# Minibinder design against a DUF7344 domain-containing protein

Target, a DUF7344 domain-containing protein from Natranaeroarchaeum: MTTNTPSDSATAPPEELFGAVASEPRQVALRAIAATEDRPIELEHLAERVAGELHVGGATMTEAERVRIALHHNHLPKLEESGLIRYDEDGKTVDVAGNGLDRRVLELIEPTGMAD

Starting design, a 66-residue minibinder: SALFDDIEDPSQLTPRQVRNVRRLRRNLRRVIEREIRKGAGSALARYLLRVAKAMYRYSLRILAAN

Structure prediction before any mutation:
């Protein structure tokens, strides 16, 4: 987890990591990816999980589609640029990148009981 | 523009987004303190201290904007 590791398991510059994980939709996506044992995850399935977390009472199909579009065009590319995930844009599947989702990094984005 | 690109401009954060940034700061502090207790020279602790510095500078921009 350093900037001195230039291989496929890259670690982002600190400012880039902060920017990537500061967004609530990206935090929800990262937690969903980390919680899934089946790899890689299909974009459609990830979008349904993220939309469900972001919408009180569950997400409509339209809300899930909007999340899918945002994940595809914005969030997943940003998370991949930061070295946290791998996104197969053509195959529409997502996986972890090397040690990008170390458990101690995941603790940074934990929702707390105080902060709903 | 991007749907969730608001985190890059601290003057435009909603109260929910400010609480989210504060939560990240608290979680980061907890992780760093634990890593320092295990052995202060760890590469992870040093990296996370740099992340905390970036977050602190961002937090100062939020305060200056308000």
């Amino acid at each position: 987890m350093t900037t001195n590791t230039p291989s496929d398991s890259a670690t982002a510059p600190p400012e880039e990591l902060f920017g990537a994980v500061a967004s609530e939709p990206r935090q929800v996506a990262l937690r969903a990816i980390a919680a899934t044992e089946d790899r890689p995850i299909e974009l459609e399935h990830l979008a349904e999980r993220v939309a469900g977390e972001l919408h009180v009472g569950g997400a409509t199909m339209t809300e899930a589609e909007r999340v899918r579009i945002a994940l595809h065009h914005n969030h997943l590319p940003k998370l991949e640029e930061s070295g946290l995930i791998r996104y197969d844009e053509d195959g529409k599947t997502v996986d972890v990148a090397g040690n990008g989702l170390d458990r101690r990094v995941l603790e940074l984005i934990e929702p707390t009981g105080m902060a709903d | 523009s991007a749907l969730f690109d608001d985190i890059e401009d601290p003057s435009q954060l909603t109260p929910r987004q400010v609480r989210n940034v504060r939560r990240l700061r608290r979680n980061l502090r907890r992780v760093i303190e634990r890593e320092i207790r295990k052995g202060a020279g760890s590469a992870l602790a040093r990296y996370l201290l740099r992340v905390a510095k970036a977050m602190y500078r961002y937090s100062l921009r939020i305060l200056a904007a308000n």

All structures here are modelled, and each call of stronger or weaker rests on predicted interface scores, not on measured affinities.

## Helix 1, alongside Ala22 and Leu108

The first round combines Arg23→Phe and Glu35→Asp, both on the binder's helix 1. The result is expected to bind about as well as the starting design, which stays the working design. Arg23 only grazes the target's Gln27 and its tail around Pro111, whereas Phe23 lies against Ile109, Glu110 and Pro111. Glu35 forms a salt bridge with the target's Arg104; Asp35 keeps only slight contact, probably because its side chain is shorter. The whole pose also shifts, so neither substitution can be judged alone.

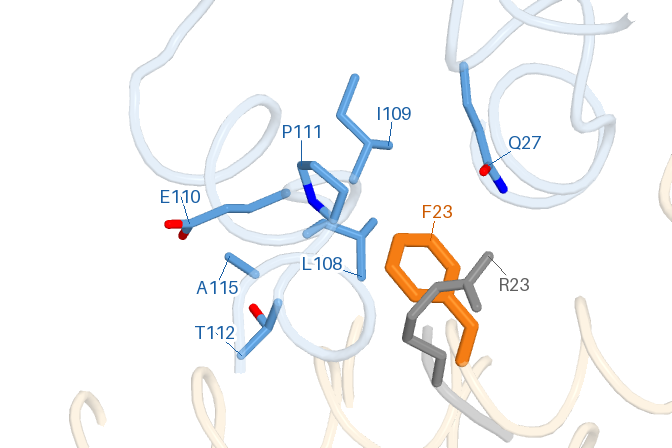
Arg23→Phe, with the old side chain in gray, the new one in orange and target residues including Gln27, Ile109, Glu110 and Pro111 in blue. In every panel, a dashed line is a polar contact in that particular model; the text counts only contacts that most of the models share.

Next come Leu24→Val and Arg26→Ser, also on helix 1. No real change in binding is predicted, and the working design stands. Leu24 sits against the target's Val21, Ala22 and Leu108; Val24 touches Phe18 instead. Residue 26 has no steady contact either way. Val is smaller than Leu but still hydrophobic, which may be why the swap is tolerated. The binder's Phe4 also loses its contact with the target's Ala70.

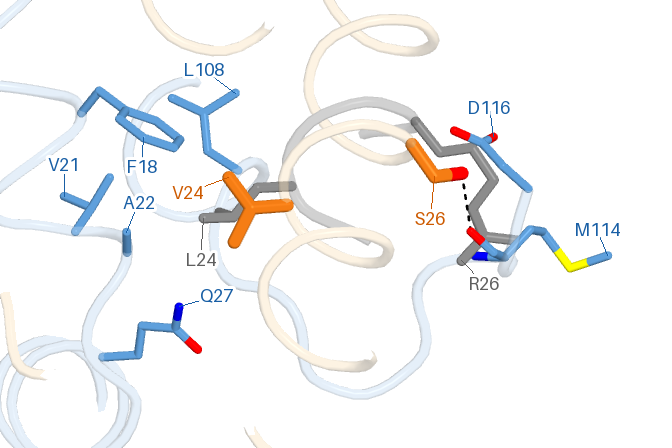
Leu24→Val and Arg26→Ser, with target residues including Phe18, Val21, Ala22 and Leu108.

Position 24 changes again in the following round, with Leu24→Asn alongside Arg34→Glu. This variant is expected to be a far weaker binder, so it is not carried forward. The model finds no docked arrangement it can trust, which leaves no new contacts to compare. In the working design, Leu24 fills its hydrophobic spot and Arg34 forms a salt bridge with the target's Glu107. Glu34 would put like charges together there, a likely problem, though polar Asn24 may contribute as well.

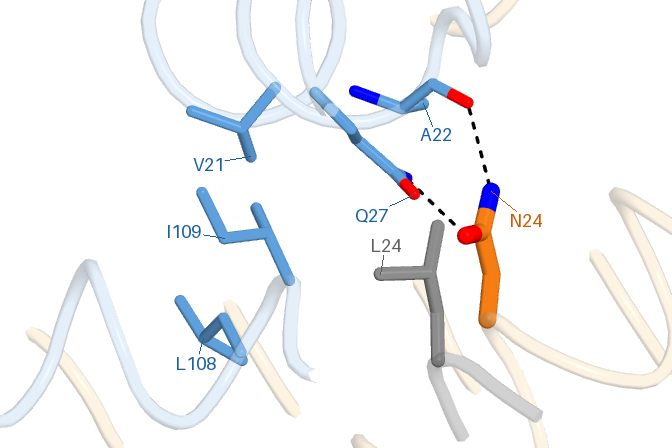
Leu24→Asn, with target residues including Val21, Ala22, Gln27 and Leu108.

Another round pairs Leu3→Tyr, in the binder's N-terminal loop, with Asn27→Asp on helix 1. Binding is again predicted to be far weaker, and the working design is kept. Leu3 touches the target's Arg66 and Ala70 only lightly. The side chain of Asn27 hydrogen-bonds to the backbone of Leu108 and Glu110. Asp27 would bring a negative charge near the target's Glu107 and Glu110, a plausible source of repulsion, but without a dependable pose this stays a guess.

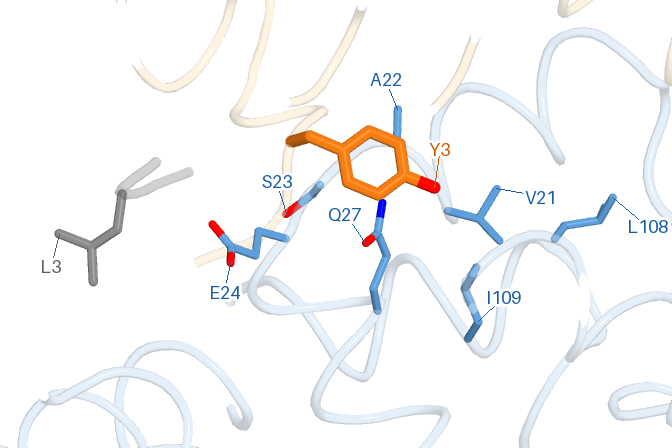
Leu3→Tyr, with the variant laid onto the earlier design's pose and target residues including Val21, Ala22, Glu24 and Leu108.

Glu8→Arg in the loop and Leu24→Ala on helix 1 are then made together. Much weaker binding is expected, and the working design does not change. Glu8 has slight contact with the target's Lys78, while Leu24 still rests on Val21, Ala22 and Leu108. Once more the predicted pose is unreliable. Ala is much smaller than Leu and probably fills too little of that hydrophobic spot, although Arg8, now facing a lysine, could also do harm.

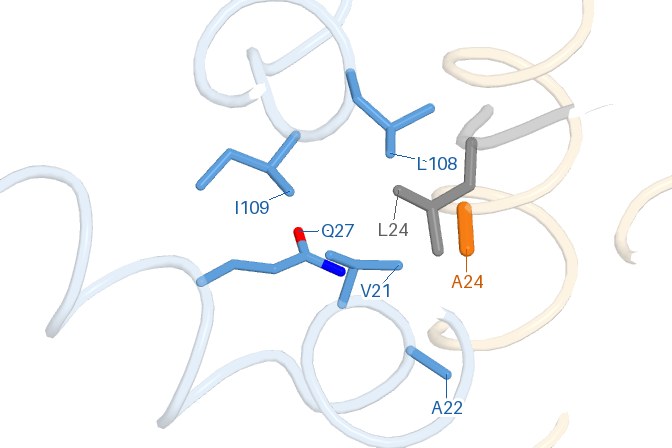
Leu24→Ala, with target residues including Val21, Ala22, Gln27 and Leu108.

## The N-terminal loop and the Phe18 side

Leu3→Tyr returns in this round, now beside Phe4→Pro. The pair is expected to bind about as well as the working design, which is retained. The pose shifts: Tyr3 brushes the target's Gly19, Pro4 moves from Ala70 to Ala22, and the binder's Asp6 gains a salt bridge with the target's Arg26. That new charge pairing may offset what the loop gives up. Since Tyr3 is tolerated here, Asn27→Asp becomes the likelier cause of the earlier failure with Leu3→Tyr.

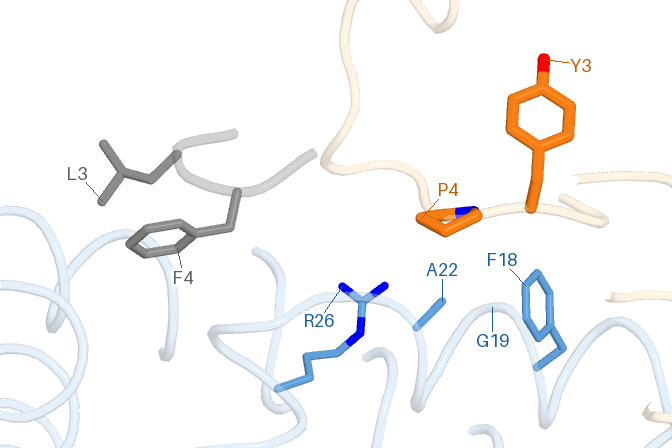
Phe4→Pro and Leu3→Tyr, with the old binder laid onto the new pose and target residues Phe18, Gly19, Ala22 and Arg26.

Helix 2 is next, with Ala43→Ser and Met55→Leu. Predicted binding is essentially level, and the working design remains. Residue 43 has no steady contact before or after. Met55 and Leu55 both lie against the target's Phe18, and both are sizeable hydrophobic side chains, which fits the even result. Elsewhere, Arg23 gains a hydrogen bond to the backbone of Glu110, while Ile7 loses Ala22.

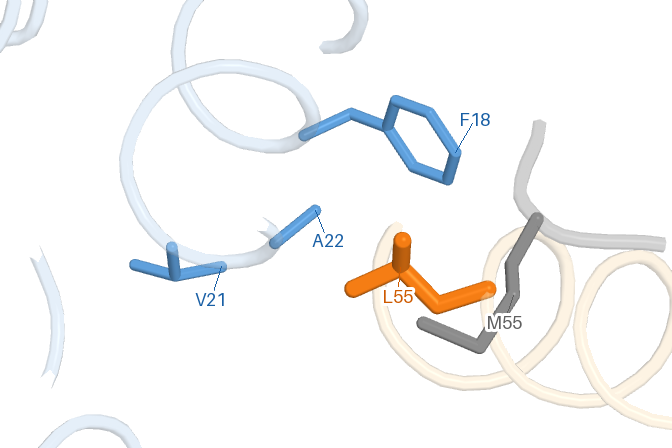
Met55→Leu, with target residues Phe18, Val21 and Ala22.

A further round makes Phe4→Tyr in the loop and Ala52→Phe on helix 2. The variant is expected to be a stronger binder and becomes the working design. Tyr4 keeps the contact with the target's Ala70 and adds Asn74, perhaps helped by its polar hydroxyl. Neither Ala52 nor Phe52 steadily touches the target in this comparison. The binder's Arg57 also picks up a salt bridge with the target's Glu15, so the gain cannot be assigned to one substitution.

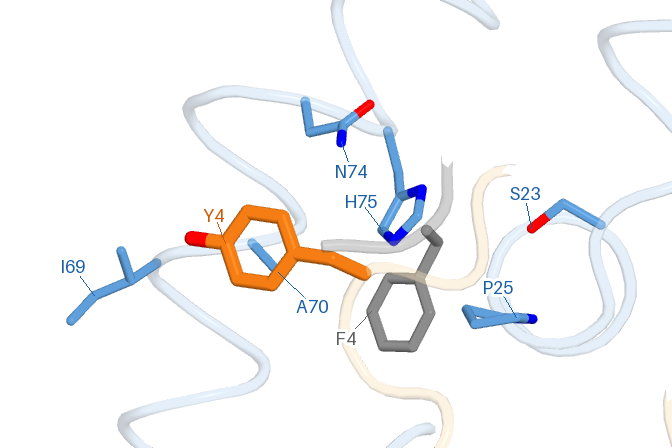
Phe4→Tyr, with target residues including Pro25, Ala70, Asn74 and His75.

With Tyr4 in place, the loop is altered by Leu3→Ala and Tyr4→Glu. This is expected to be a weaker binder, and the working design is kept. Leu3 has been resting on the target's Arg66, with its backbone hydrogen-bonded to His75, and Tyr4 has been lying on Ala70 and Asn74. Ala3 and Glu4 hold none of this, and Ile7 loses Phe18 too. A small side chain and a charged one probably cannot replace two large ones here.

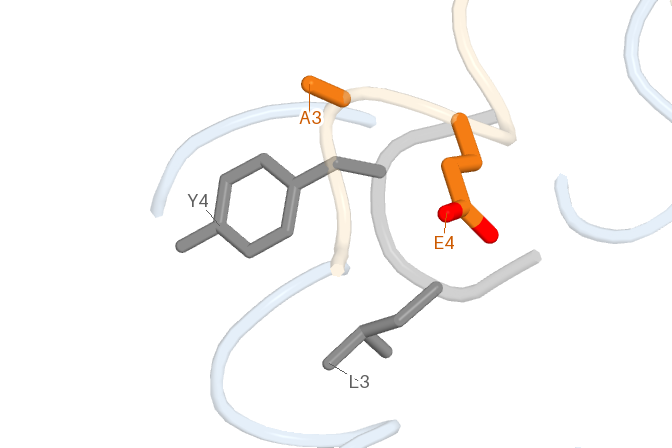
Leu3→Ala and Tyr4→Glu, with the old binder laid onto the new pose and no target residue close enough to be drawn.

## Both helices, from Pro14 to Pro111

Arg25→Ser on helix 1 and Val51→Met on helix 2 are tried together. The variant is expected to be a far stronger binder and becomes the working design. Residue 25 makes no steady contact in either form. Met51 stays against the target's Pro14 and Leu17 but gives up Phe18. Asp6 gains a hydrogen bond to Asn74, and Arg16 and Asn20 settle against Glu24, while Ile7 and Leu24 lose contacts. This mixed picture does not explain so large a gain.

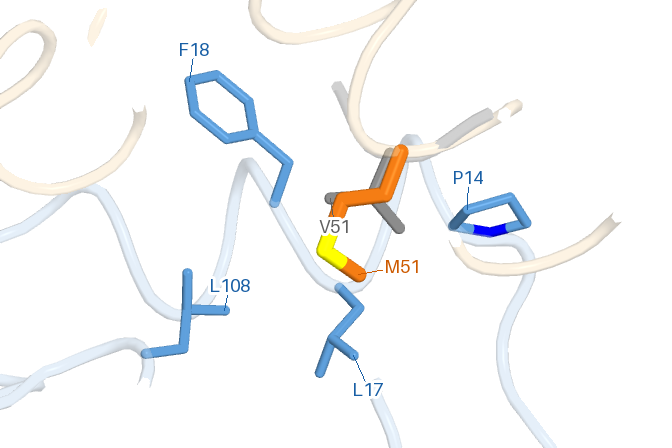
Val51→Met, with target residues Pro14, Leu17, Phe18 and Leu108.

Ala2→Pro, near the start of the loop, is joined by Arg23→Lys on helix 1. Binding is predicted to hold steady, and the working design stays in place. Residue 2 only brushes the target's Pro25 in both versions. Lys23 remains on Pro111, loses Gly113 and gains a hydrogen bond to Gln27. Keeping the positive charge at 23 is a modest change, in line with the level result.

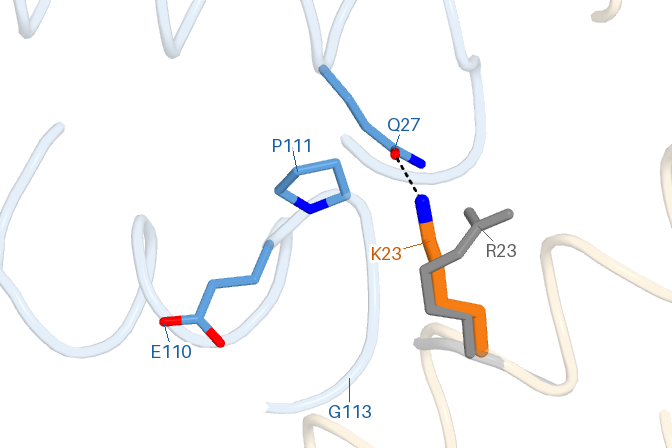
Arg23→Lys, with target residues Gln27, Glu110, Pro111 and Gly113.

The next pair is Ala2→Lys and Tyr58→Trp, at opposite ends of the chain. Weaker binding is expected, so the working design is unchanged. The new side chains do make contacts: Lys2 hydrogen-bonds to the backbone of the target's Leu54, and Trp58 reaches Ala22 as well as Phe18. In return, Leu3 loses Val67, Asp5 loses its hydrogen bond to Ser23, and Arg16 no longer rests on Glu24. These losses may outweigh the gains, but the contacts do not settle it.

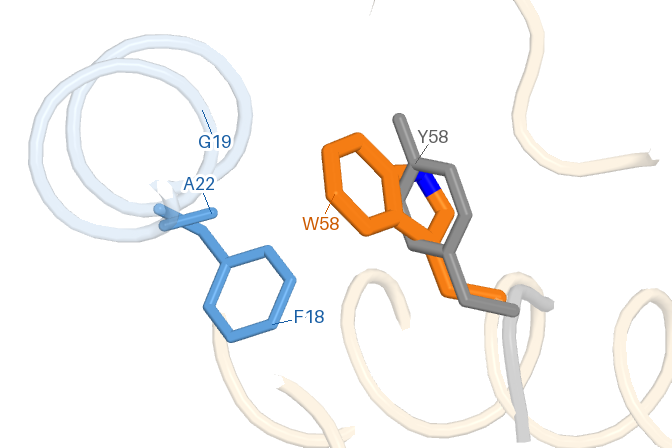
Tyr58→Trp, with target residues Phe18, Gly19 and Ala22.

## Around Glu107, Glu24 and the target's N-terminal loop

Arg23→Asn and Arg30→His both fall on helix 1. Together they are expected to give a weaker binder, and the working design is kept. Asn23 leaves Pro111 and Gly113 for Thr112 and a hydrogen bond to the backbone of Glu110. Arg30 has light contact with the target's Glu107, Gly113 and Met114; His30 has none that lasts. The round removes two arginines near an acidic stretch, which may cost favorable charge attraction.

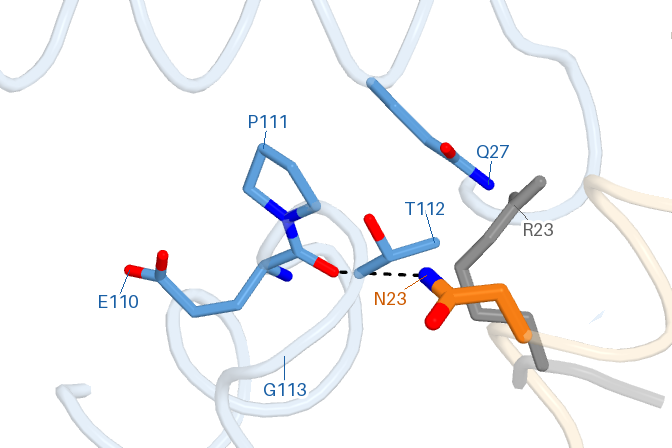
Arg23→Asn, with target residues including Gln27, Glu110, Pro111 and Thr112.

Helix 1 then takes Arg26→Ile and Val31→Tyr. The outcome is a weaker expected binder, and the working design carries on. Arg26 only grazes the target's Met114, and Ile26 has no steady contact. Tyr31 keeps Arg104 and Glu107 and adds Arg103. Tyr47 even gains a hydrogen bond to Arg104, while Glu35 loses its contact there. The contacts alone do not account for the decline.

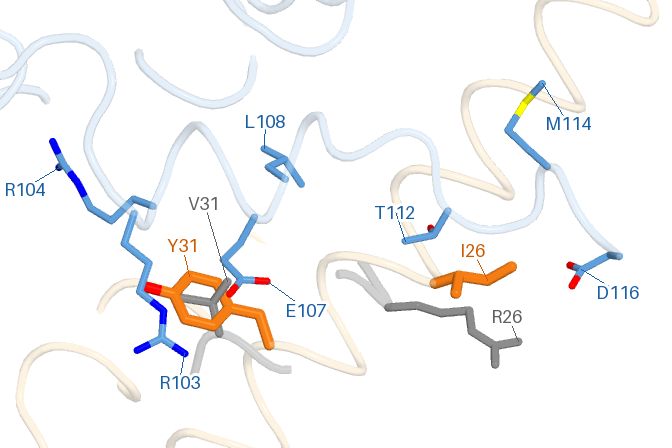
Val31→Tyr and Arg26→Ile, with target residues including Arg103, Arg104, Glu107 and Met114.

Asn20→Lys on helix 1 meets Tyr47→Trp on helix 2. The pair is expected to be a far weaker binder, and the working design remains. Asn20 hydrogen-bonds to Gln27 and to the backbone of Ala22; Lys20 has only slight contacts. Trp47 keeps Pro6 and Leu17 but loses Thr11, Pro13, Pro14 and the hydrogen bond to the backbone of Ala12, as might be expected without tyrosine's hydroxyl. Arg16 also loses its salt bridge with Glu24, and the two substitutions cannot be separated.

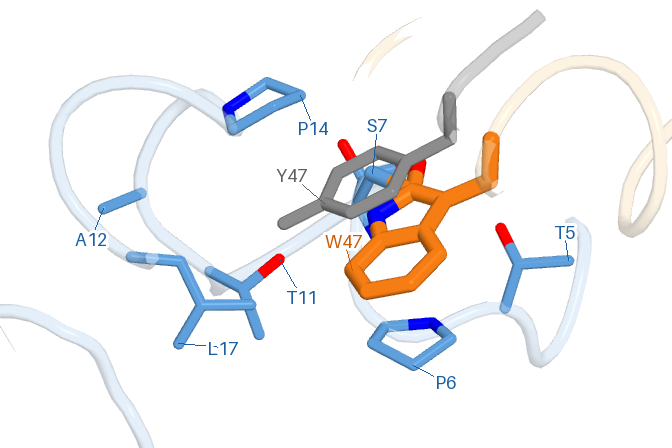
Tyr47→Trp, with target residues including Pro6, Thr11, Pro14 and Leu17.

Ala2→Pro appears again, this time with Ile36→Glu on helix 1. The variant is expected to be a stronger binder and becomes the working design. Pro2 still only brushes the target's Pro25, and residue 36 has no steady contact before or after. Nearby, Leu24 regains Val21, Leu28 reaches Phe18 and Leu44 reaches Asn99, although Asn20 loses its hydrogen bond to the backbone of Ala22. Nothing at the substituted positions explains the improvement directly. Ala2→Pro made little difference beside Arg23→Lys, but that does not prove Ile36→Glu is responsible.

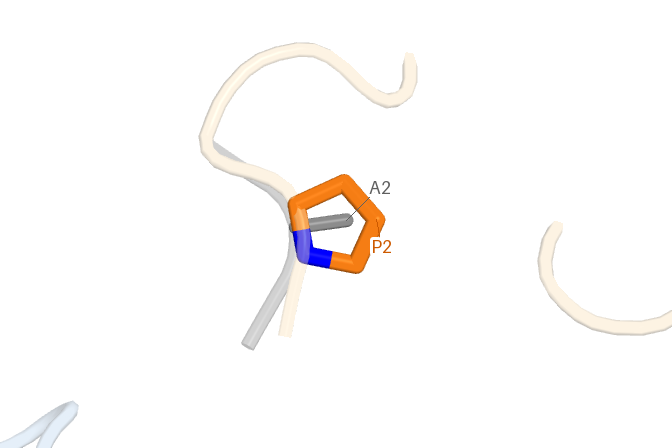
Ala2→Pro, with no target residue close enough to be drawn.

## The resulting complex

The last variant is the best overall and is predicted to bind far more strongly than the starting design. It carries Ala2→Pro, Phe4→Tyr, Arg25→Ser, Ile36→Glu, Val51→Met and Ala52→Phe.

Final design: SPLYDDIEDPSQLTPRQVRNVRRLSRNLRRVIEREERKGAGSALARYLLRMFKAMYRYSLRILAAN

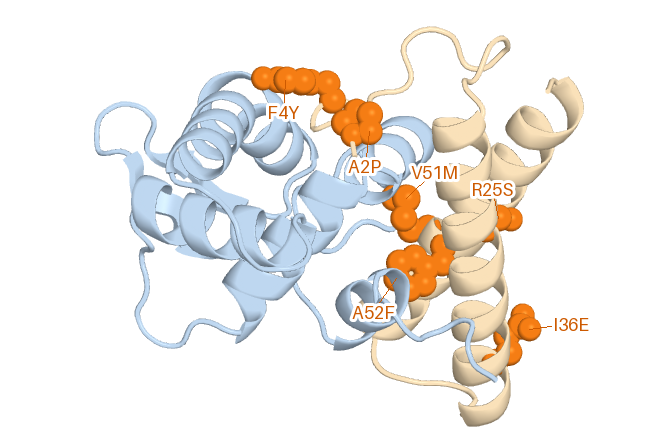
The whole final complex, with the target in pale blue, the binder in pale orange and side chains that differ from the start as orange spheres.

## What this target wants from a binder

The predictions favor a hydrophobic core with charged partners around it. Position 24 is central: Leu rests on the target's Phe18, Val21, Ala22 and Leu108. Val is tolerated, while Asn and Ala appear only in pairs that fail badly. On helix 2, Met51 and Met55 cover Pro14 and Leu17, Leu also serves at 55, and Phe52 comes to rest on Arg104, Val105 and Leu108 in the final model. Tyr suits positions 47 and 58; Trp at either one comes only in weaker pairs.

In the loop, Leu3 and Tyr4 work well together against Ala70 and its neighbors. Ala3 with Glu4 is predicted to be weaker, though Tyr3 with Pro4 holds level in the original background.

Charge should complement the target. Arg16 faces Glu24, Arg34 faces Glu107, Arg61 faces Glu15 and Asp6 faces Arg26. Asn27 is worth keeping for its hydrogen bond to the backbone of Leu108. Acidic side chains at 27 or 34, close to Glu107, are best avoided, though both were tested only in pairs. Position 23 is more forgiving: Phe and Lys hold level, and Asn is weaker only alongside Arg30→His.

Finally, some of the largest predicted gains come with substitutions that barely meet the target, so counting new contacts is a poor guide on its own.